Engineer: The starting design is a nanobody against ribonuclease P protein component 2, from Archaea.

Target: MKPTKRFKQRYVSFVLSLDGAPPATGEAKSAIHEHFLSFFGESGVSSLAFKLIKYNEKDGKGIVRCERSRVDETIFCMACLNDWRGKKARMESISTSGTIRRVQ

Starting nanobody: QVQLVESGGGLVQPGRSLRLSCAASGYTISSSAMAWYRQAPGKQRELVASIASNGNTMYADSVKGRFTISRDNGKNTVYLQMNSLKPEDTAVYYCNVGSRNYWGQGTQVTVSS

Structure prediction before any mutation:
Amino acid sequence: MKPTKRFKQRYVSFVLSLDGAPPATGEAKSAIHEHFLSFFGESGVSSLAFKLIKYNEKDGKGIVRCERSRVDETIFCMACLNDWRGKKARMESISTSGTIRRVQ
Amino acid sequence: QVQLVESGGGLVQPGRSLRLSCAASGYTISSSAMAWYRQAPGKQRELVASIASNGNTMYADSVKGRFTISRDNGKNTVYLQMNSLKPEDTAVYYCNVGSRNYWGQGTQVTVSS
Repeated sequence: MKPTKRFKQRYVSFVLSLDGAPPATGEAKSAIHEHFLSFFGESGVSSLAFKLIKYNEKDGKGIVRCERSRVDETIFCMACLNDWRGKKARMESISTSGTIRRVQ
Repeated sequence: QVQLVESGGGLVQPGRSLRLSCAASGYTISSSAMAWYRQAPGKQRELVASIASNGNTMYADSVKGRFTISRDNGKNTVYLQMNSLKPEDTAVYYCNVGSRNYWGQGTQVTVSS
């Protein structure tokens, strides 16, 4: 097998729930973006190279991208999500990888 | 009013251990993620360890296997057990309660021969 590309980014898979259920994609995007923005600020989110890569509203699972050295803070930020607009919120990391294919 | 008070820092020789405590008042820690950060002179504050409300822990690579974060909800306190200390661990250590707005005053850890 050939050497893979080197990556400066990391991918973190997660599961998200609002009031115990997977939210619709629009709510998920808002909850995640607002929470990360509140946690890191605009400059912090930018320096994190943060992006929501995938989200499946059927099971609440998704993938975010962040800068390679910032994975630990990204996971901590996810763990700090408790509430969104009065709904009980939980966002839990599942796995991390240098490629989307390997994060599950 | 929310207060976080770190303690347990000091001057120690390399290879020794310290246990840091962070006592919270005005805030109940049992439902929140908690973290320890550190800041060495001239460097940015960095995340060292965190513990989620469900008990899951995470550690920076530089401290894995040497540091252990734990929580005692009955005492409203989070701990950082630091074993096998190295000069590179020299920093002011801060605890944080799931928000950039709630920090303690910090406790100095100096590891030097």

How does it sit?

Analyst: Mostly on a helical face around the target's Phe76. The binder's Ala33 and Ala35 in CDR1, framework Tyr37 and CDR2's Ser50 surround that ring, and Ala33 also meets target Ala79 and Cys80. Binder Leu47 rests on target Asp72 and Glu73, and binder Met58 on Asp72. Numbering is sequential along each chain, with no antibody scheme. All structures and binding outcomes here are computed, not measured.

Engineer: Is predicted binding impaired by N54Y, N56A and R100Y together?

Analyst: Not at all; it's enhanced. In CDR2, Asn54 only grazes the target's Glu92, whereas Tyr54 lies against Arg90 and Glu92, on a strand. A broad ring suits the long stems of those side chains. Neither position 56 nor CDR3's position 100 has a lasting contact before or after, so Tyr54 is the likeliest contributor, though this variant can't separate the mutations. It becomes the current lead.

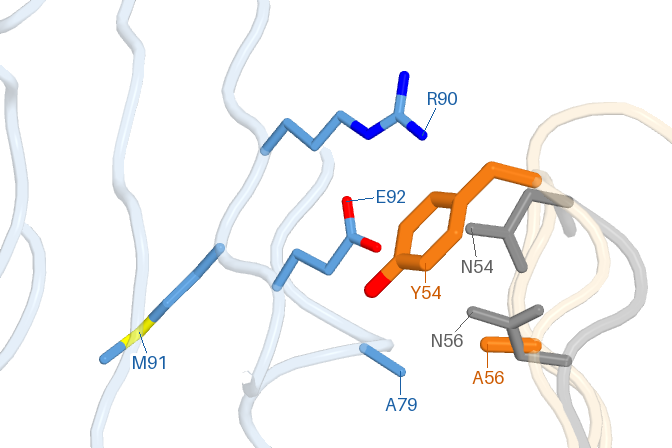
N54Y and N56A near target Arg90, Met91 and Glu92, with old side chains gray, new ones orange and target residues blue. These views use one predicted model apiece and draw its polar contacts as dashes; the text counts only contacts that most of the models share.

Engineer: Up, down, or flat: modelled binding after Y54D, M58L and Y100R?

Analyst: Far down, with no reliable placement on the target. The variant gives up the Tyr54 ring and alters Met58, which in the current lead touches target Asp72 and Ile75. Aspartate might be repelled by the target's Glu92, but the blame can't be divided.

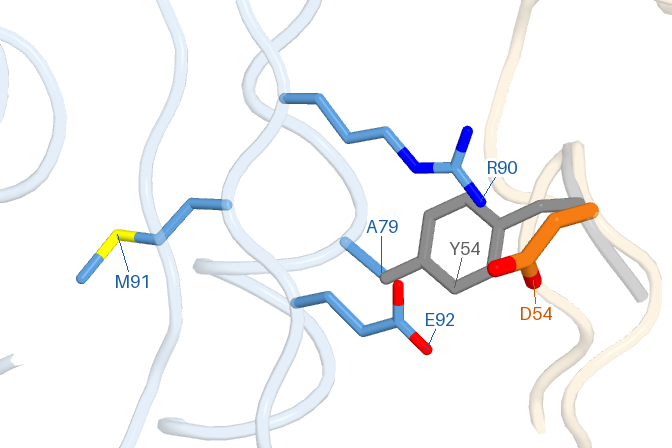
Y54D near target Arg90 and Glu92, overlaid on the earlier pose.

Engineer: Should Y54N alone be avoided?

Analyst: Yes, predicted binding drops sharply, and the pose becomes uncertain. This isolates position 54: in the current lead, the smaller asparagine apparently can't replace the ring's packing on target Arg90 and Glu92. Tyr54 stays.

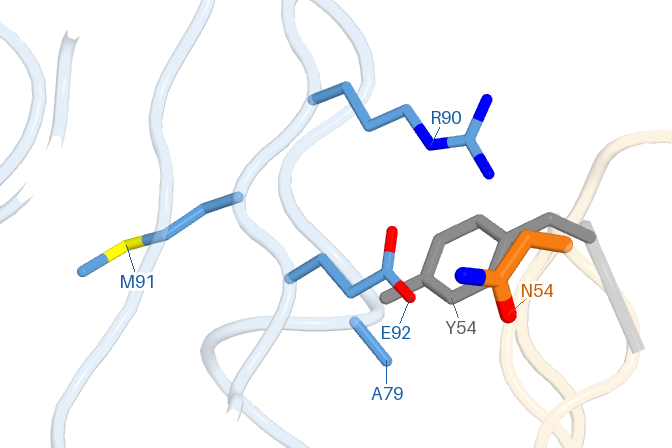
Y54N near target Arg90 and Glu92, overlaid on the earlier pose.

Engineer: Is the target expected to be bound less tightly after M58T?

Analyst: No, more tightly. This CDR2 position meets target Asp72 and Ile75 with either side chain, so the contacts don't explain the gain. Perhaps the short, branched threonine gives up less freedom on binding than flexible methionine. Thr58 joins the current lead.

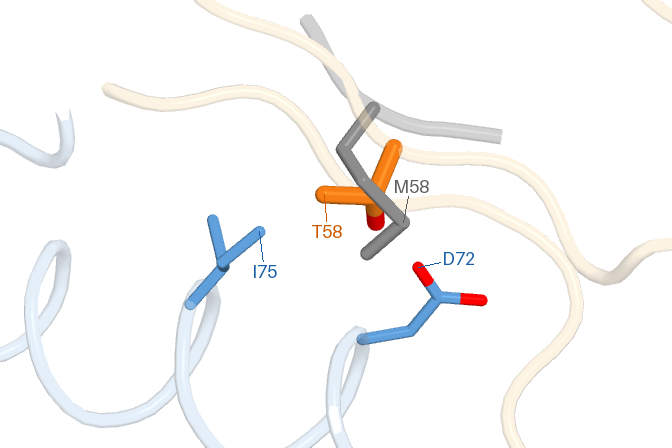
M58T beside target Asp72 and Ile75.

Engineer: Do T28S, S32E and M34A, all in CDR1, make this a better binder in the predictions?

Analyst: No, a worse one. Position 28 stays clear of the target, and position 34 just brushes its Phe76 either way. Glu32 forms a hydrogen bond to the target's loop residue Asn82, which Ser32 hardly reaches. An added bond evidently doesn't guarantee a better design.

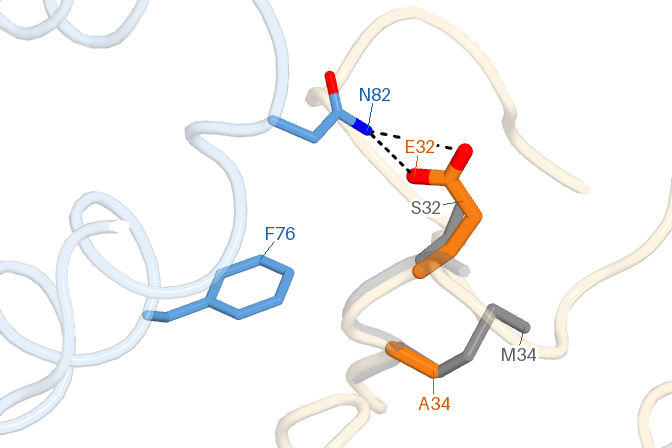
S32E and M34A with target Phe76 and Asn82.

Engineer: Suppose S32E, M34A and G98Q were introduced. What would happen to binding?

Analyst: It would probably weaken greatly, and no dependable pose emerges. In the current lead, CDR3's Gly98 skims target Phe39, Phe76 and Cys80. Glutamine may crowd that spot, though the other mutations could contribute.

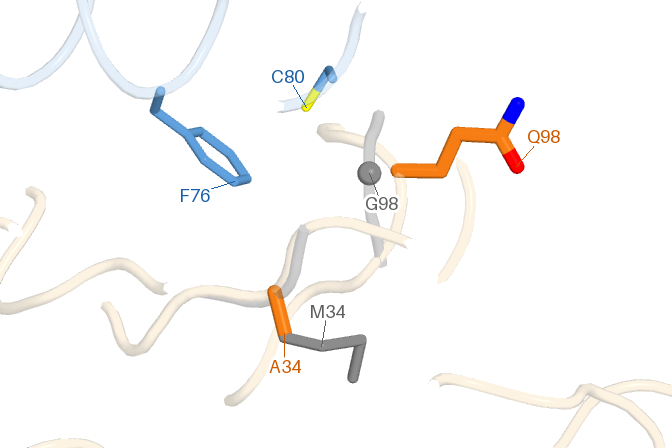
G98Q and M34A near target Phe76 and Cys80.

Engineer: Is modelled binding impaired by I29S, M34A and G98Q?

Analyst: Yes, severely, again without a trustworthy pose. Binder Ile29 has no regular target contact, and Met34 very little, but shrinking these hydrophobic residues could loosen CDR1's support. This variant shares M34A and G98Q with the previous one, so the cause remains open.

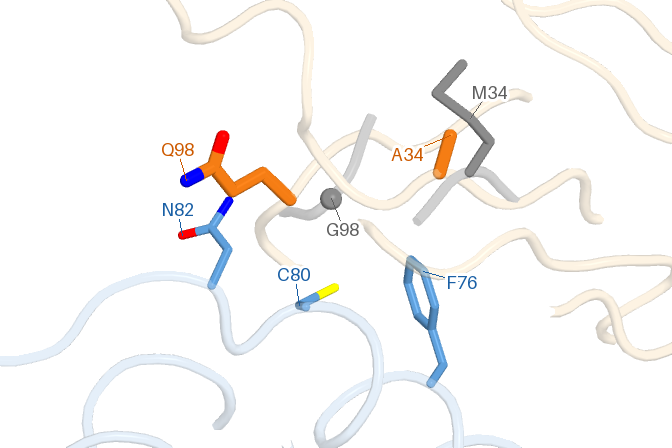
G98Q and M34A with target Phe76, Cys80 and Asn82.

Engineer: Up, down, or flat: predicted binding after S32E by itself?

Analyst: Down. The faint touch on target Asn82 again becomes a hydrogen bond, yet this mutation alone is enough for a loss. Stripping water from a charged group may cost more than the bond returns. Ser32 stays.

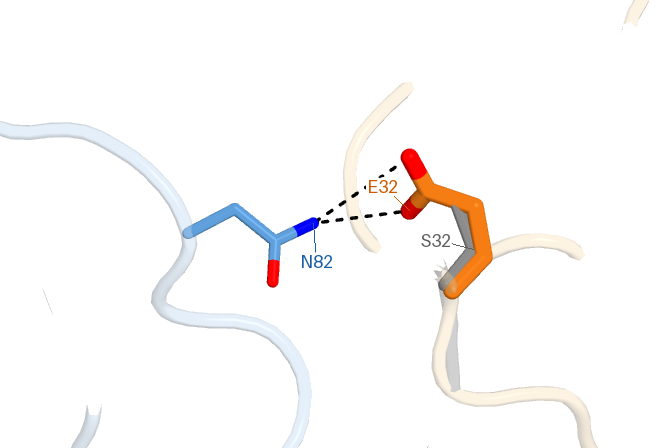
S32E beside target Asn82.

Engineer: Should G98Q by itself be avoided?

Analyst: Yes, computed binding falls steeply, with no convincing pose. It could therefore account for both combined variants that contain it. Glycine's light contact with target Phe39, Phe76 and Cys80 may mean there is no room for a side chain.

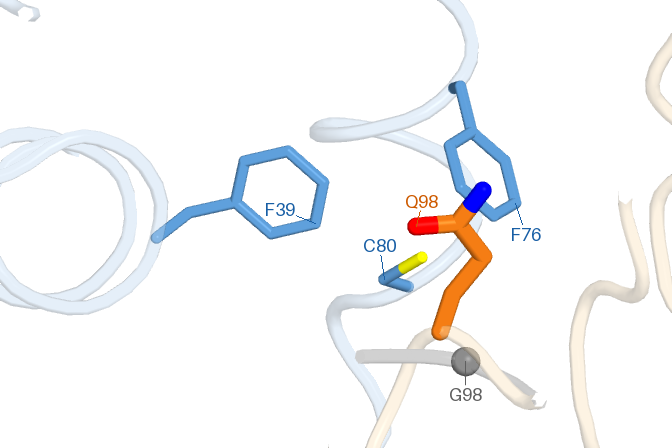
G98Q near target Phe39, Phe76 and Cys80, overlaid on the earlier pose.

Engineer: Is the target expected to be bound less tightly after T57G?

Analyst: Yes, less tightly. Neither residue at this CDR2 position keeps a target contact, so any effect is presumably indirect. Glycine may make the backbone too flexible next to the binder's Thr58.

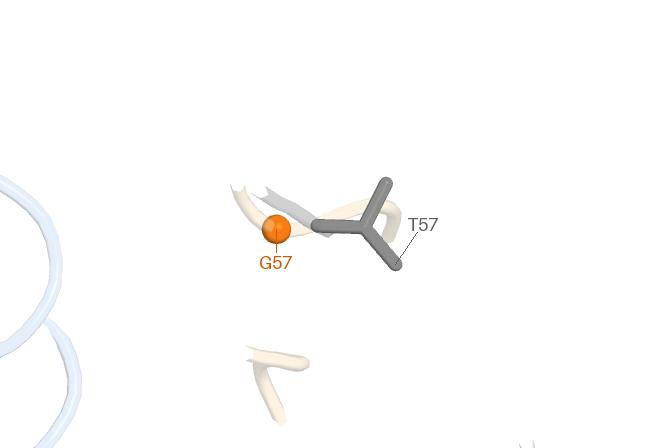
T57G, with no target residue near enough to draw.

Engineer: Does A35Y make this a better binder in the predictions?

Analyst: No, a much worse one, with no settled pose. Binder Ala35 sits directly against target Phe76. Two aromatic rings can pack well, but here the small alanine seems to leave the space that the target's ring occupies, and tyrosine would fill it.

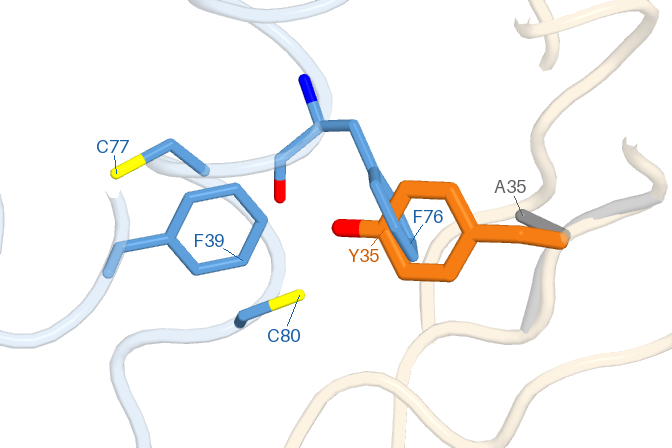
A35Y near target Phe39, Phe76 and Cys80, overlaid on the earlier pose.

Engineer: Suppose A52W were introduced. What would happen to binding?

Analyst: It would probably weaken badly; the variant can't be placed with confidence. CDR2's Ala52 only just reaches target Ala79, but a light contact needn't mean a cavity. Tryptophan is likely too bulky to fit against that helix.

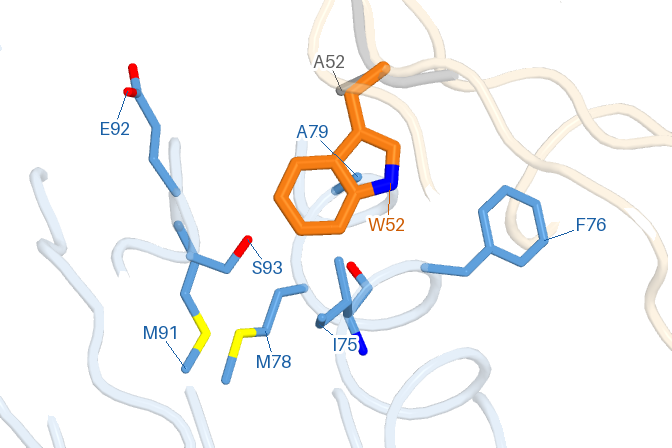
A52W near target Ile75, Phe76, Ala79 and Met91, overlaid on the earlier pose.

Engineer: Is predicted binding impaired by T28S alone?

Analyst: No, it's preserved. Neither side chain engages the target, and both are small and carry a hydroxyl. With nothing gained, the current lead keeps Thr28.

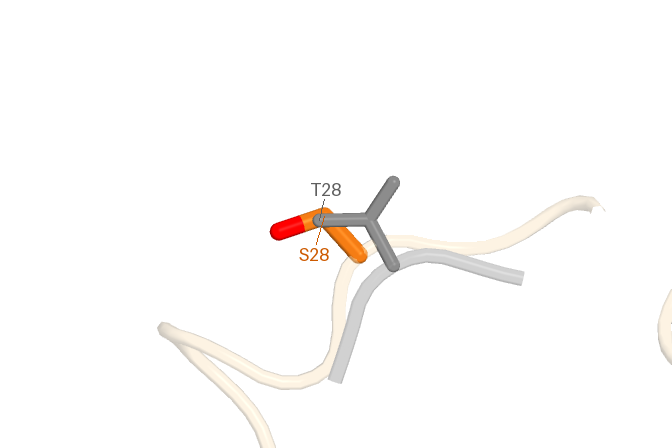
T28S, with no target residue near enough to draw.

Engineer: Up, down, or flat: modelled binding after Y100K?

Analyst: Up. In the current lead, Tyr100 has come to rest on target Phe39 and hydrogen-bonds to the backbone of target Ser38. Lys100 keeps neither contact, but the binder's Ser99 now packs against target Cys80. Releasing the ring may let CDR3 settle more favorably; there is no sign of a direct role for the lysine. Lys100 is carried forward.

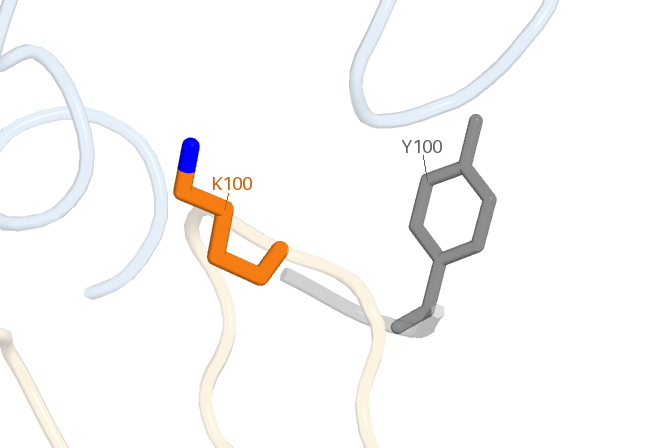
Y100K, with the old binder overlaid on the new pose and no target residue near enough to draw.

Engineer: Should the combination of Y54S, T58M and G98L be avoided?

Analyst: Yes, predicted binding drops heavily, leaving no credible pose. Tyr54, which in the current lead packs on target Glu92 and hydrogen-bonds to the backbone of Met91, loses its ring. Position 58 reverts to the less favored methionine, and leucine adds bulk at 98. Any of them could contribute.

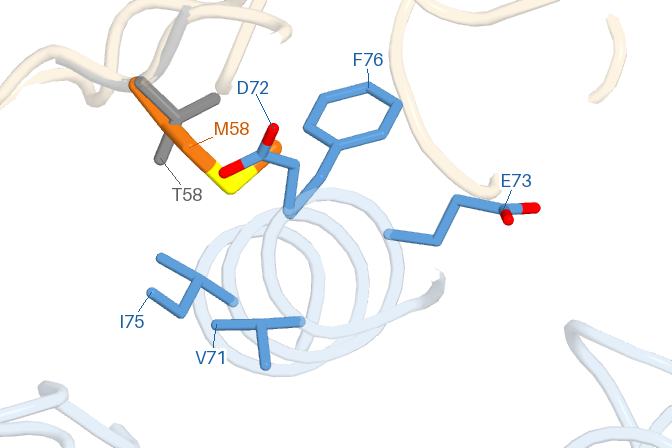
T58M near target Asp72 and Ile75, overlaid on the earlier pose.

Engineer: Is the target expected to be bound less tightly after A35M, S53Y and Y54H?

Analyst: Yes, far less tightly, and the pose is unresolved. Methionine may crowd target Phe76, and Tyr53 adds bulk where serine grazes target Arg90. Histidine keeps a ring at 54 but lacks tyrosine's reach. Their effects can't be separated.

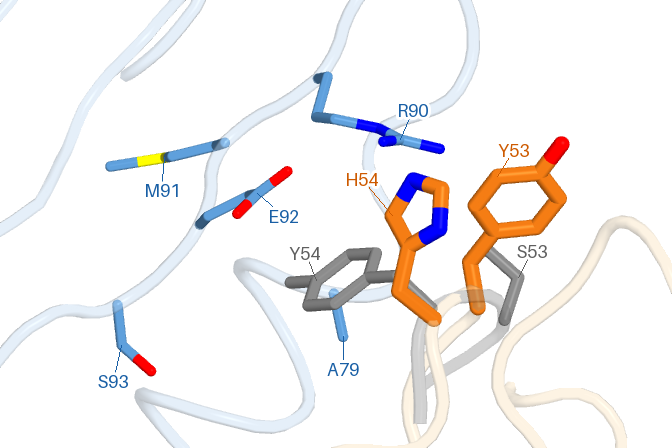
Y54H and S53Y near target Arg90, Met91 and Glu92, overlaid on the earlier pose.

Engineer: Does A33S make this a better binder in the predictions?

Analyst: No, a worse one. Like alanine, Ser33 meets target Phe76 and Ala79. It adds a hydrogen bond to the Ala79 backbone but loses Cys80, while binder Tyr54 regains packing on target Arg90. This largely nonpolar patch seems to prefer a plain methyl group to a buried hydroxyl.

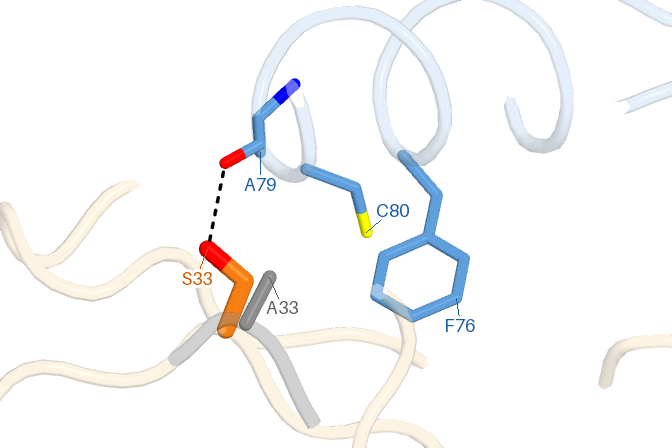
A33S with target Phe76, Ala79 and Cys80.

Engineer: Suppose G98S were introduced. What would happen to binding?

Analyst: It would probably weaken drastically, with no reliable pose. Even serine seems not to fit where glycine skims target Phe39, Phe76 and Cys80. Either space is very tight or CDR3 needs a backbone shape that glycine adopts most easily; both ideas also fit glutamine and leucine.

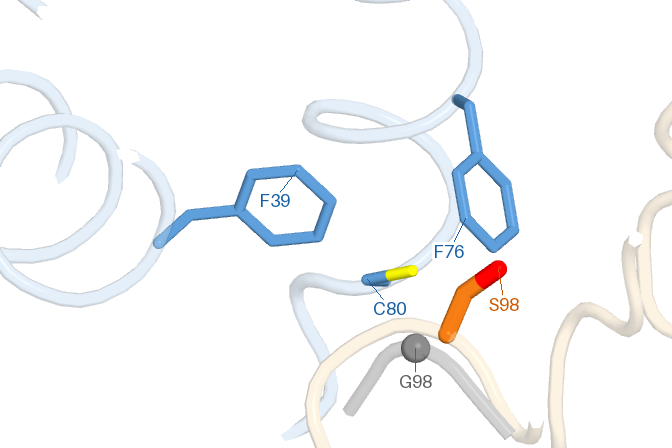
G98S near target Phe39, Phe76 and Cys80, overlaid on the earlier pose.

Engineer: Which design is best overall?

Analyst: The one carrying N54Y, N56A, M58T and R100K relative to the start. Its predicted binding is far better, and its interface is modelled with confidence.

Final nanobody: QVQLVESGGGLVQPGRSLRLSCAASGYTISSSAMAWYRQAPGKQRELVASIASYGATTYADSVKGRFTISRDNGKNTVYLQMNSLKPEDTAVYYCNVGSKNYWGQGTQVTVSS

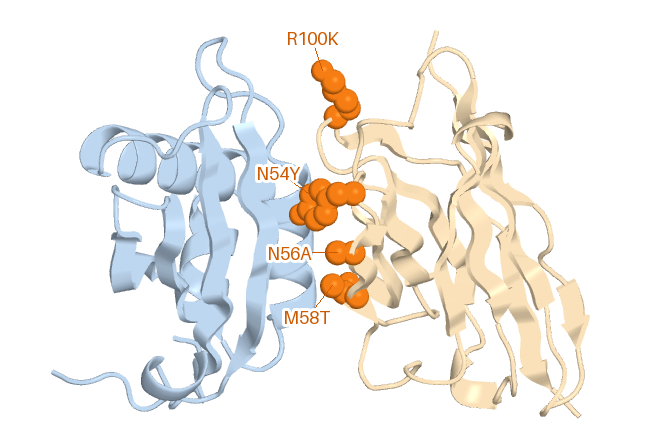
The final complex, with the target pale blue, the binder pale orange and side chains that differ from the start as orange spheres.

Engineer: What does this target want from a binder?

Analyst: The predictions favor a close fit around its Phe76, with small alanines at binder positions 33 and 35 and glycine at 98. Binder Tyr37, Leu47 and Ser50 complete that pocket, though no variant tests them. On the flanks, they favor tyrosine at 54 against target Met91 and Glu92, and compact threonine at 58 against target Asp72 and Ile75. Lysine beats tyrosine at 100, possibly by letting binder Ser99 reach target Cys80.

They disfavor bulk at binder positions 35 and 52, any side chain tried at 98, losing the tyrosine at 54, and glycine at 57. Glutamate at 32 and serine at 33 each add a hydrogen bond yet lower predicted binding, so fit appears to matter more here than extra polar contacts.